Researcher: The target is a SnoaL-like domain-containing protein from Pseudomonadota: MKLAKKSDAEILSIADPIMDNLMDASTAIDYERHVRDFTGRLKSVLSKERLEWICQDYQSTKGFFTKREFVAIFRRPESVAVVWKQGFSKQPGDFVAEMVLVQQDGKYLVDHVMIF

The starting design is a 76-residue minibinder: DERYRLKFTIRKVIRSLDELGEKFPDNEDARFLAEFYKELLEDYRGGDYSPEELKKLLSIVILTIDYFIAEERRRQ

Folding the sequences together gives this model.
Amino acid sequence: MKLAKKSDAEILSIADPIMDNLMDASTAIDYERHVRDFTGRLKSVLSKERLEWICQDYQSTKGFFTKREFVAIFRRPESVAVVWKQGFSKQPGDFVAEMVLVQQDGKYLVDHVMIF
Amino acid sequence: DERYRLKFTIRKVIRSLDELGEKFPDNEDARFLAEFYKELLEDYRGGDYSPEELKKLLSIVILTIDYFIAEERRRQ
Repeated sequence: MKLAKKSDAEILSIADPIMDNLMDASTAIDYERHVRDFTGRLKSVLSKERLEWICQDYQSTKGFFTKREFVAIFRRPESVAVVWKQGFSKQPGDFVAEMVLVQQDGKYLVDHVMIF
Repeated sequence: DERYRLKFTIRKVIRSLDELGEKFPDNEDARFLAEFYKELLEDYRGGDYSPEELKKLLSIVILTIDYFIAEERRRQ
């Protein structure tokens, strides 16, 4: 079944573990684990040095990830966008976590991810 | 009516996404999201989606556009 035909619950059962992993890897500043589920395209955009800078920056200014709360899923024929609210330990308020998930060669891969 | 206002807003947001991709050709996140969200909004405009779904989508897209515009201002 194509990703876009799956229910919200089915998509989240795939997306949440992927997001958990890449966020845990971000906390540890572990590039290889962070990009584990990335498409080739996304890997080519995000260097190890760029990730290290991003992680050091947000950890110093916003702190560490706290609660992540599901907001919405939007569907294209071959991809989905998953959106959450994300908290940080040193800054009040909600930030946006967004992830574009695709299916390639029987795998579910991240084609975009950003927290702002 | 609410559907008319949403269709007008969708057109404006699609134009903003085109501009975002053109203004920041070296920002791969901006280019990806401009293309992704434009195509998503075209699908939603042509589909049978609720006004509530469209409002939520538009809100997220507008926040994304505003983020990149703010980041560009900091660089200038």

Where do they meet?

Modeller: The binder's second and third helices lie across a target sheet bearing Phe74, Arg76, Glu98, His112, Met114 and Phe116, with helical Arg41 and Val45 at one edge. Structures and outcomes alike are computed, with every effect resting on a model's assessment of the interface rather than a measurement.

Researcher: The first round swaps Glu28→Asp and Phe36→Tyr in the binder. We are deciding what to keep, so should this variant bind worse than the start?

Modeller: No, it is predicted to bind better, and becomes the current lead. Tyr36 retains the old ring's contacts with target Arg76, Ala81 and Val100, and its hydroxyl allows a hydrogen bond to target Ser79. The shorter Asp28 still touches target Val45 but here lacks the salt bridge to Arg41. The new bond is a plausible benefit, though neither swap is isolated.

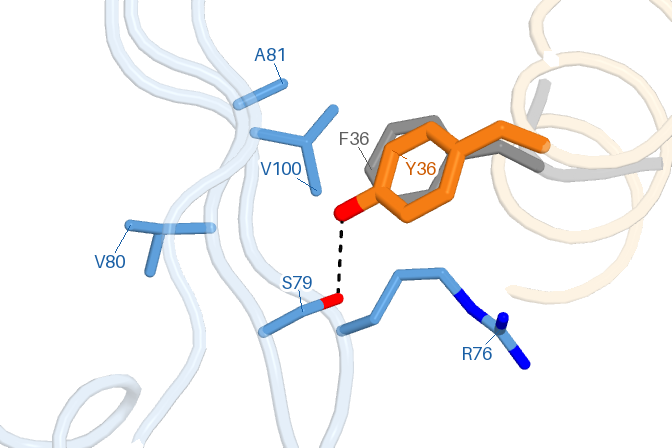
Phe36→Tyr near target Arg76, Ser79, Ala81 and Val100, with the old side chain gray, the new one orange and target residues blue. Here and below, any dashes link polar atoms that lie close in one sampled model; a bond that most other predictions lack is treated as absent in the text.

Researcher: Is the variant with Lys56→Arg and Tyr67→Phe going to bind worse than the current lead?

Modeller: Yes, far worse in the prediction. Arg56 hydrogen-bonds to the backbone of target Val71 but gives up the lysine's contact with Phe74. The ring at 67 stays on target Phe116 while trading Met114 for Val96. Binder Glu71 also approaches target Asp57, so repulsion may contribute.

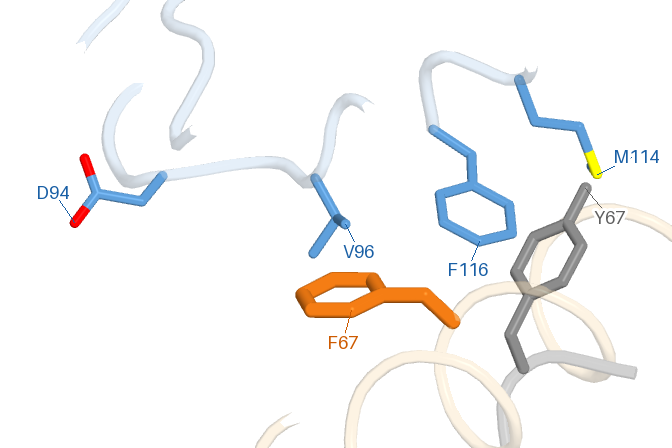
Tyr67→Phe with target Val96, Met114 and Phe116.

Researcher: What is your verdict on Asp29→Arg with Lys56→Tyr: help, hindrance or neither?

Modeller: A large predicted hindrance. Asp29 hydrogen-bonds to target His112 and Lys56 rests against target Ala72 and Phe74 in the lead. With a charge reversed at one position and a ring added at the other, the model cannot place the binder reliably, so there are no new contacts to interpret.

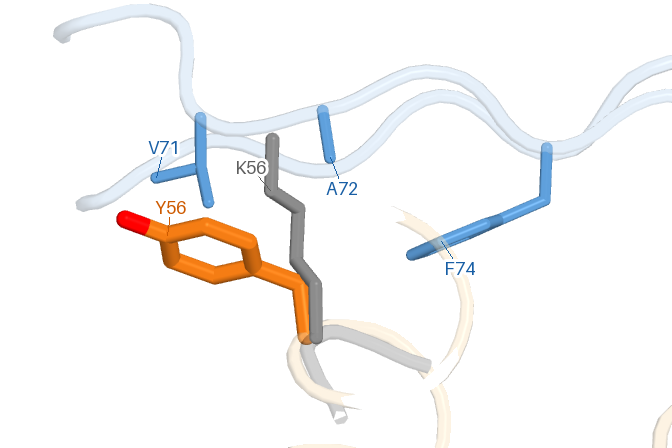
Lys56→Tyr, laid onto the earlier design's pose, with target Val71, Ala72 and Phe74.

Researcher: Should Glu39→Phe with Leu40→Gly bind worse than the lead?

Modeller: Yes, it should be far worse. Phe39 cannot form the glutamate's salt bridge to target Arg76, and Gly40 hardly reaches target Phe74 and Arg76, which the leucine covers. Glycine also tends to destabilize helices, another possible cost.

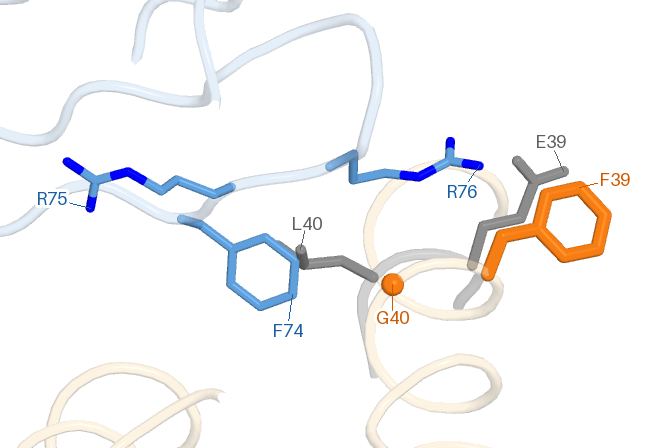
Leu40→Gly and Glu39→Phe with target Phe74, Arg75 and Arg76.

Researcher: Is Asp29→Ser with Thr64→Val going to bind worse?

Modeller: No, about equally by prediction, so the lead stays. Ser29 preserves the hydrogen bond to target His112 while losing Met114, and Val64 meets target Phe116 as the similarly shaped threonine does. A negative charge at 29 seems unnecessary.

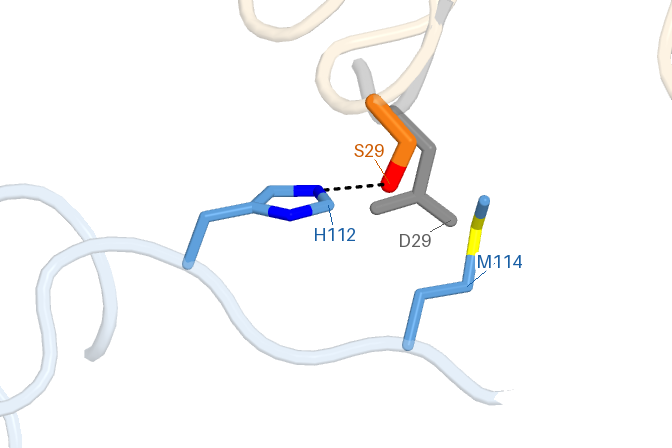
Asp29→Ser with target His112 and Met114.

Researcher: Do Asp29→Glu and Leu40→Phe help, hinder or neither?

Modeller: They are expected to hinder greatly. The longer Glu29 touches target His112 without the hydrogen bond. Phe40 has the leucine's partners, target Phe74 and Arg76, but binder Tyr44 loses its hold on target Phe74 and the Arg75 backbone. Either extra length or extra bulk could be responsible.

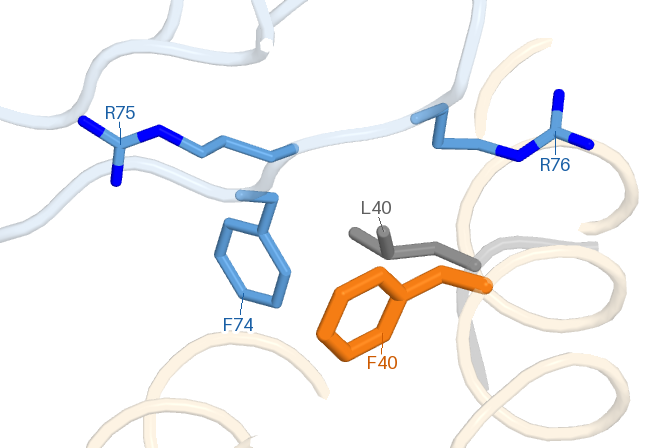
Leu40→Phe with target Phe74, Arg75 and Arg76.

Researcher: Should a round with Asp28→Leu and Asp29→Tyr give weaker binding?

Modeller: Yes, much weaker in the model. Leu28 keeps target Val45, but Tyr29 only grazes its surroundings and loses the bond to target His112. Binder Phe32 also leaves target Asp111. Every enlargement at 29 so far accompanies a large drop, suggesting limited room, although each comes with another swap.

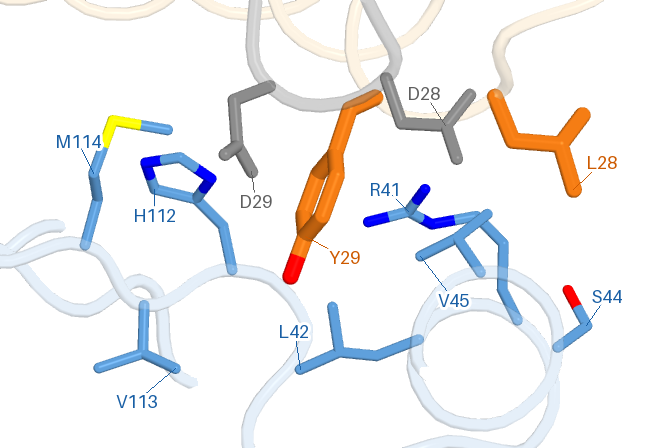
Asp29→Tyr and Asp28→Leu near target Arg41, Val45, His112 and Met114.

Researcher: Will Glu39→Leu with Leu57→Phe bind worse?

Modeller: Yes, the prediction is far worse. Leu39 replaces the salt bridge to target Arg76 with simple packing, while Phe57 keeps the leucine's partner, target Phe74. Binder Asp29 and Tyr44 lose their hydrogen bonds to the target, so the disturbance appears to spread.

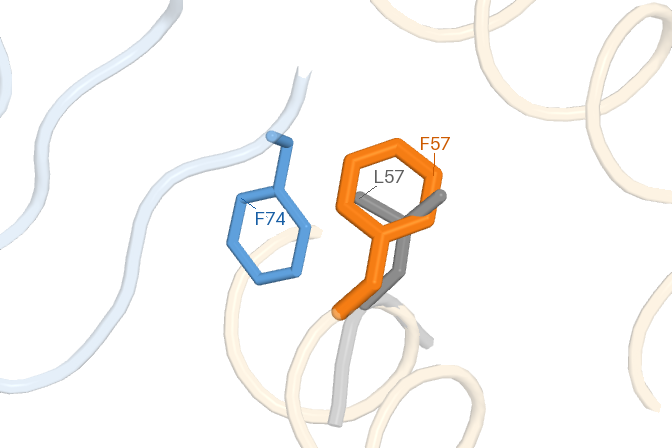
Leu57→Phe with target Phe74.

Researcher: And your verdict on Tyr44→Asp with Glu53→Asp?

Modeller: Neither help nor hindrance is predicted, and the lead stands. Asp44 abandons the tyrosine's contacts with target Phe74 and the Arg75 backbone, but binder Tyr49 picks up that backbone bond, perhaps compensating. Position 53 only brushes target Phe74 either way.

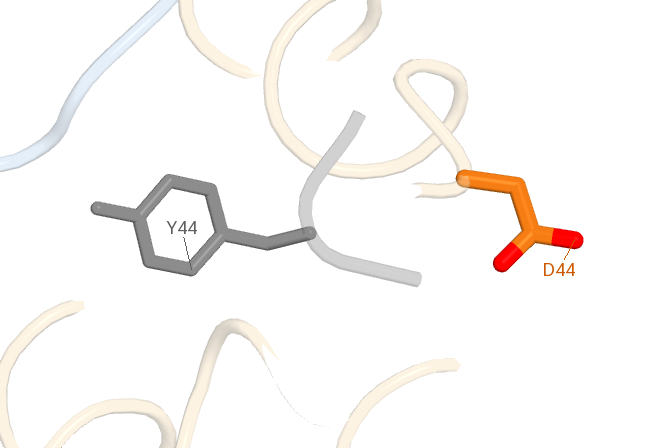
Tyr44→Asp, with the old binder laid onto the new pose and no target residue close enough to draw.

Researcher: Should Ile60→Val with Thr64→Ile bind worse than the current lead?

Modeller: No, it should bind better, and both swaps are carried forward in a new lead. The smaller Val60 still meets target Phe74 and Val83. Ile64 offers target Phe116 a larger, fully hydrophobic side chain, and binder Tyr37 gains a hydrogen bond to target Glu98. Redistributing bulk along the third helix may seat it better on the sheet, but the credit belongs to the pair.

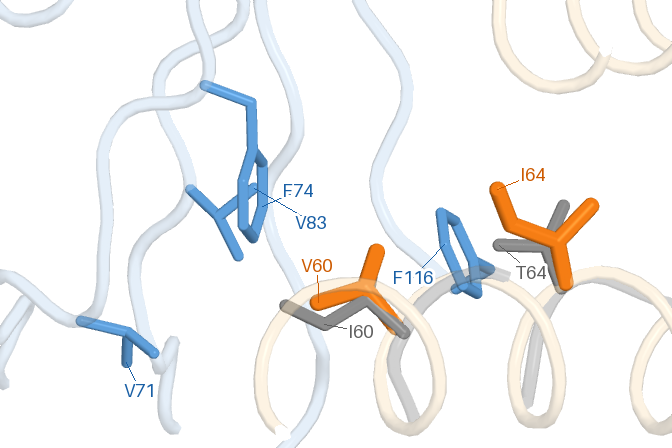
Ile60→Val and Thr64→Ile with target Phe74, Val83 and Phe116.

Researcher: Is Phe8→Arg with Asp43→Glu going to bind worse than this new lead?

Modeller: No, about equally in the model, so neither is kept. Position 8, on the first helix, has no lasting target contact before or after. The acid at 43 merely shifts from skimming target Arg76 and Pro77 to skimming target Arg75.

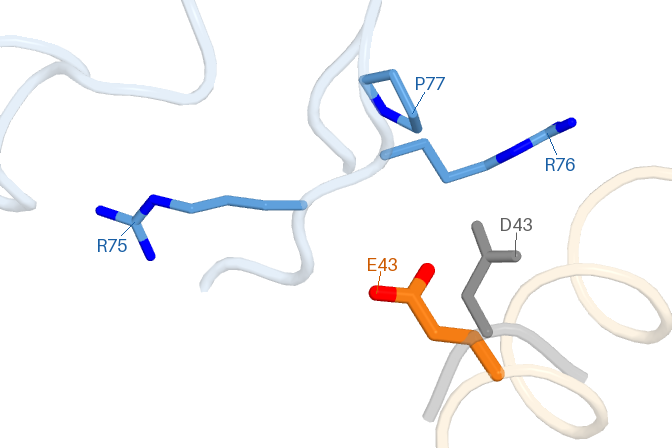
Asp43→Glu with target Arg75, Arg76 and Pro77.

Researcher: Are Tyr4→Glu and Glu39→Gly a help, a hindrance or neither?

Modeller: Neither, by prediction. Position 4 stays clear of the target. In this lead Glu39 leans on target Arg76 without a salt bridge, and glycine gives up most of that contact at little apparent cost.

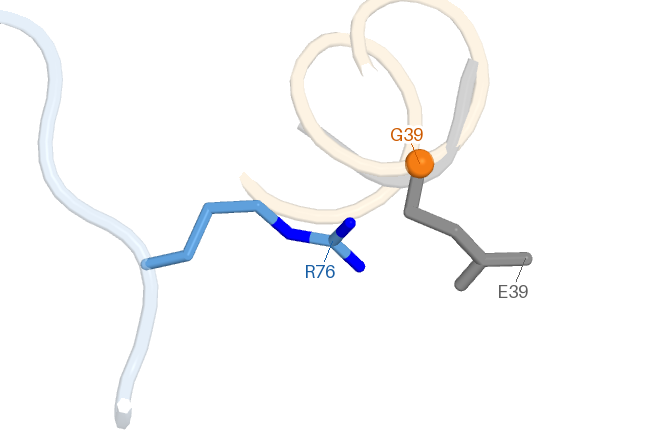
Glu39→Gly with target Arg76.

Researcher: Should Asp28→Glu with Tyr36→Glu bind worse?

Modeller: Yes, far worse is expected. Asp28 makes a salt bridge to target Arg41 in this lead, and Glu28 loses it. Glu36 gains one to target Arg76 but forfeits the tyrosine's packing against Val100 and its bond to Ser79. A charge pair may be a poor substitute for a ring in this partly hydrophobic spot.

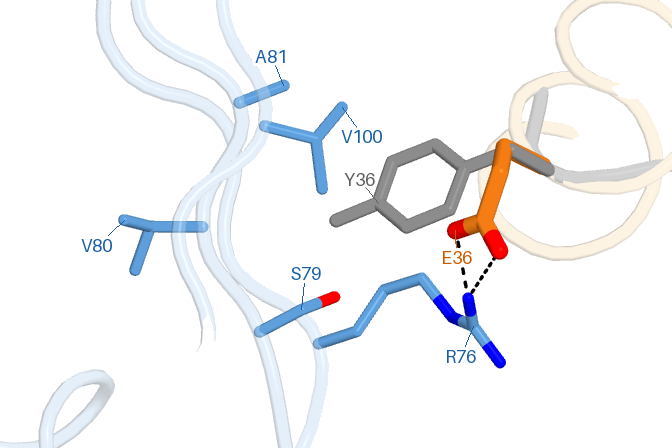
Tyr36→Glu with target Arg76, Ser79, Ala81 and Val100.

Researcher: Will Glu39→Gly with Asp43→Glu bind worse?

Modeller: No, about equally as modelled, and the lead is unchanged. Gly39 again nearly lets go of target Arg76, Glu43 only brushes target Pro77, and the backbone of binder Tyr36 gains a hydrogen bond to target Arg76. Both acids seem peripheral here.

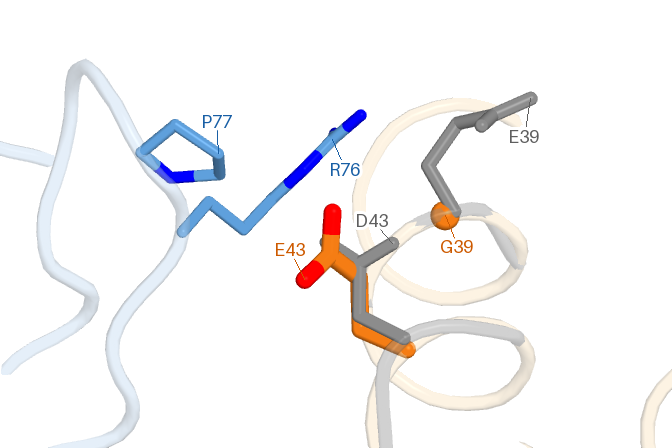
Asp43→Glu and Glu39→Gly with target Arg76 and Pro77.

Researcher: What is the verdict on Ser59→Ala with Leu63→Ala?

Modeller: No real predicted difference, so they are set aside. Position 59 has no consistent target partner. Leu63 only grazes target Val96 and Phe116, and Ala63 settles against Phe116, so the longer side chain apparently adds little.

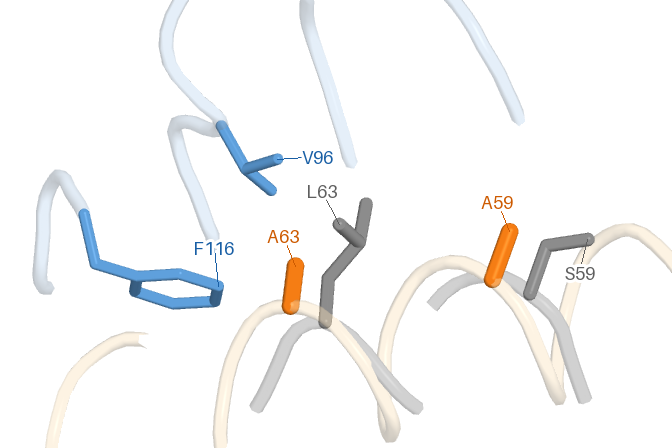
Leu63→Ala and Ser59→Ala with target Val96 and Phe116.

Researcher: Should Tyr36→His with Ile64→Tyr bind worse than the lead?

Modeller: Yes, it is computed to be far worse. His36 keeps target Val100 but loses Arg76 and the bond to Ser79. Tyr64 spreads from target Phe116 to Met114 and His112, hydrogen-bonding to the latter. Those additions evidently do not rescue the pair: the smaller ring at 36 may underfill its site, or the larger residue at 64 may crowd its own.

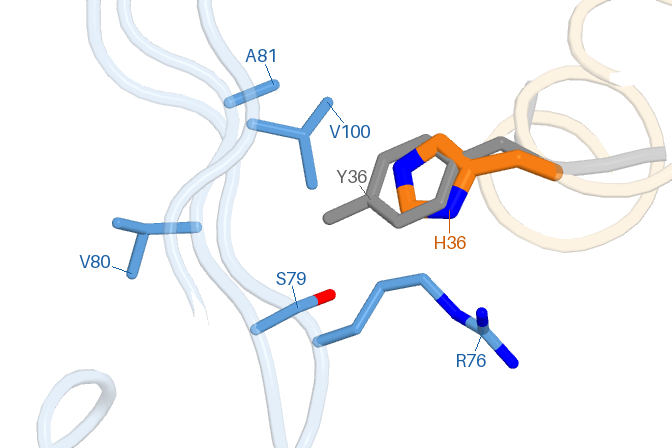
Tyr36→His with target Arg76, Ser79, Ala81 and Val100.

Researcher: Is Tyr37→Trp with Leu57→Phe going to bind worse?

Modeller: No, it is predicted to bind about equally, and the lead remains. Trp37 preserves the hydrogen bond to target Glu98 and reaches Phe74, Ala81 and Val83. Phe57 stays on target Phe74, while binder Lys56 leaves it. Gains and losses may cancel.

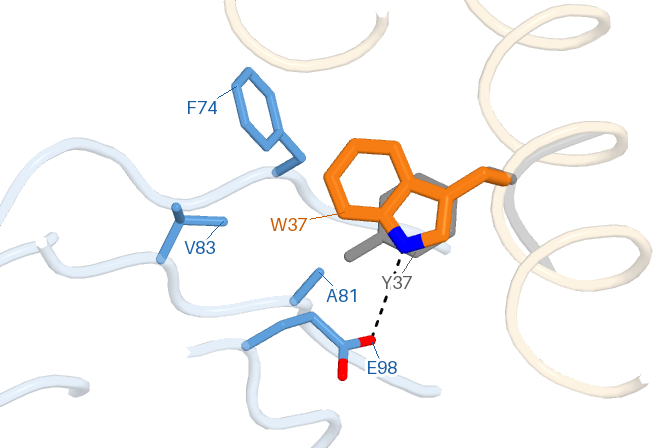
Tyr37→Trp with target Phe74, Ala81, Val83 and Glu98.

Researcher: Does Glu39→Trp with Leu57→Phe help, hinder or neither?

Modeller: It hinders, in the prediction. Trp39 extends from target Arg76 to Pro77 and Phe57 keeps target Phe74, but binder Tyr44 and Lys56 both lose that ring. Since Phe57 is tolerated alongside Trp37, the bulk at 39 is suspect, though Trp37 could be masking a cost of Phe57.

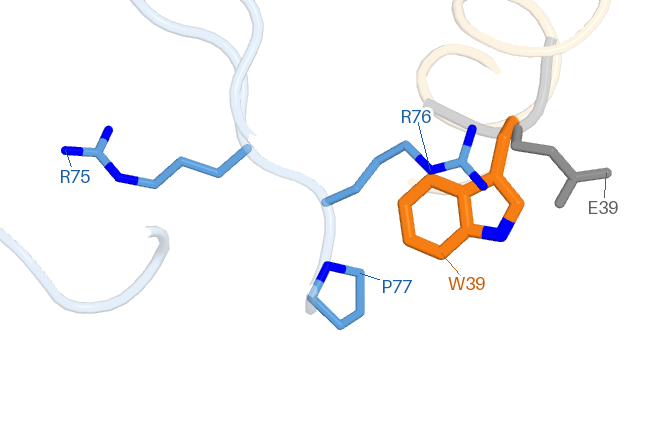
Glu39→Trp with target Arg75, Arg76 and Pro77.

Researcher: Should Leu33→Trp with Leu57→Val bind worse?

Modeller: Yes, it should be far worse. Trp33 adds target Met114 and Phe116 to the leucine's contact with His112. Val57 still touches target Phe74, which binder Tyr44 loses. The contacts do not explain so large a drop, though crowding at 33 is possible.

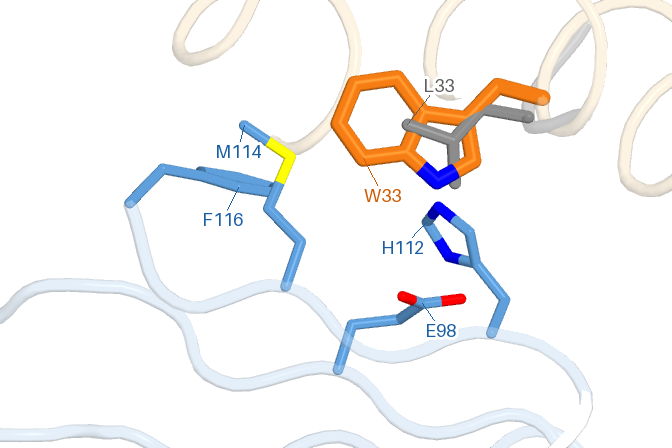
Leu33→Trp with target Glu98, His112, Met114 and Phe116.

Researcher: Which design is best overall?

Modeller: The lead from round ten, carrying Glu28→Asp, Phe36→Tyr, Ile60→Val and Thr64→Ile. It is predicted to bind far better than the start, with a confidently modelled interface.

Its sequence is: DERYRLKFTIRKVIRSLDELGEKFPDNDDARFLAEYYKELLEDYRGGDYSPEELKKLLSVVILIIDYFIAEERRRQ

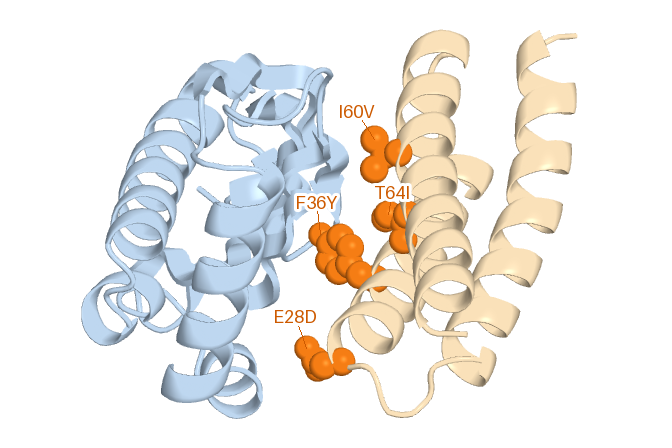
The whole final complex, with the target pale blue, the binder pale orange and side chains that differ from the start as orange spheres.

Researcher: What does this target want from a binder?

Modeller: The predictions favor hydrophobic coverage of its sheet, with well-placed polar partners. On the binder's third helix, that means Val60 against target Phe74 and Val83, Ile64 against target Phe116, and Tyr67 over target Met114 and Phe116. Binder Leu40, Lys56 and Leu57 also cover target Phe74.

On the second helix, they favor Tyr36 lying between target Arg76 and Val100 and bonding to Ser79, tyrosine or tryptophan at 37 for target Glu98, and a short polar residue at 29 for target His112. Binder Phe32 and Leu33 also rest against that histidine, and Asp28 pairs with target Arg41. Binder positions 4, 8, 43, 44, 53, 59 and 63 look tolerant of the changes tried.

With the caution that every swap comes paired, the predictions argue against enlarging 29, putting tryptophan at 33 or tyrosine at 64, trading Tyr36 for glutamate or histidine, replacing Leu40 or Lys56, and placing large hydrophobic residues at 39. Reaching more target residues does not by itself improve predicted binding.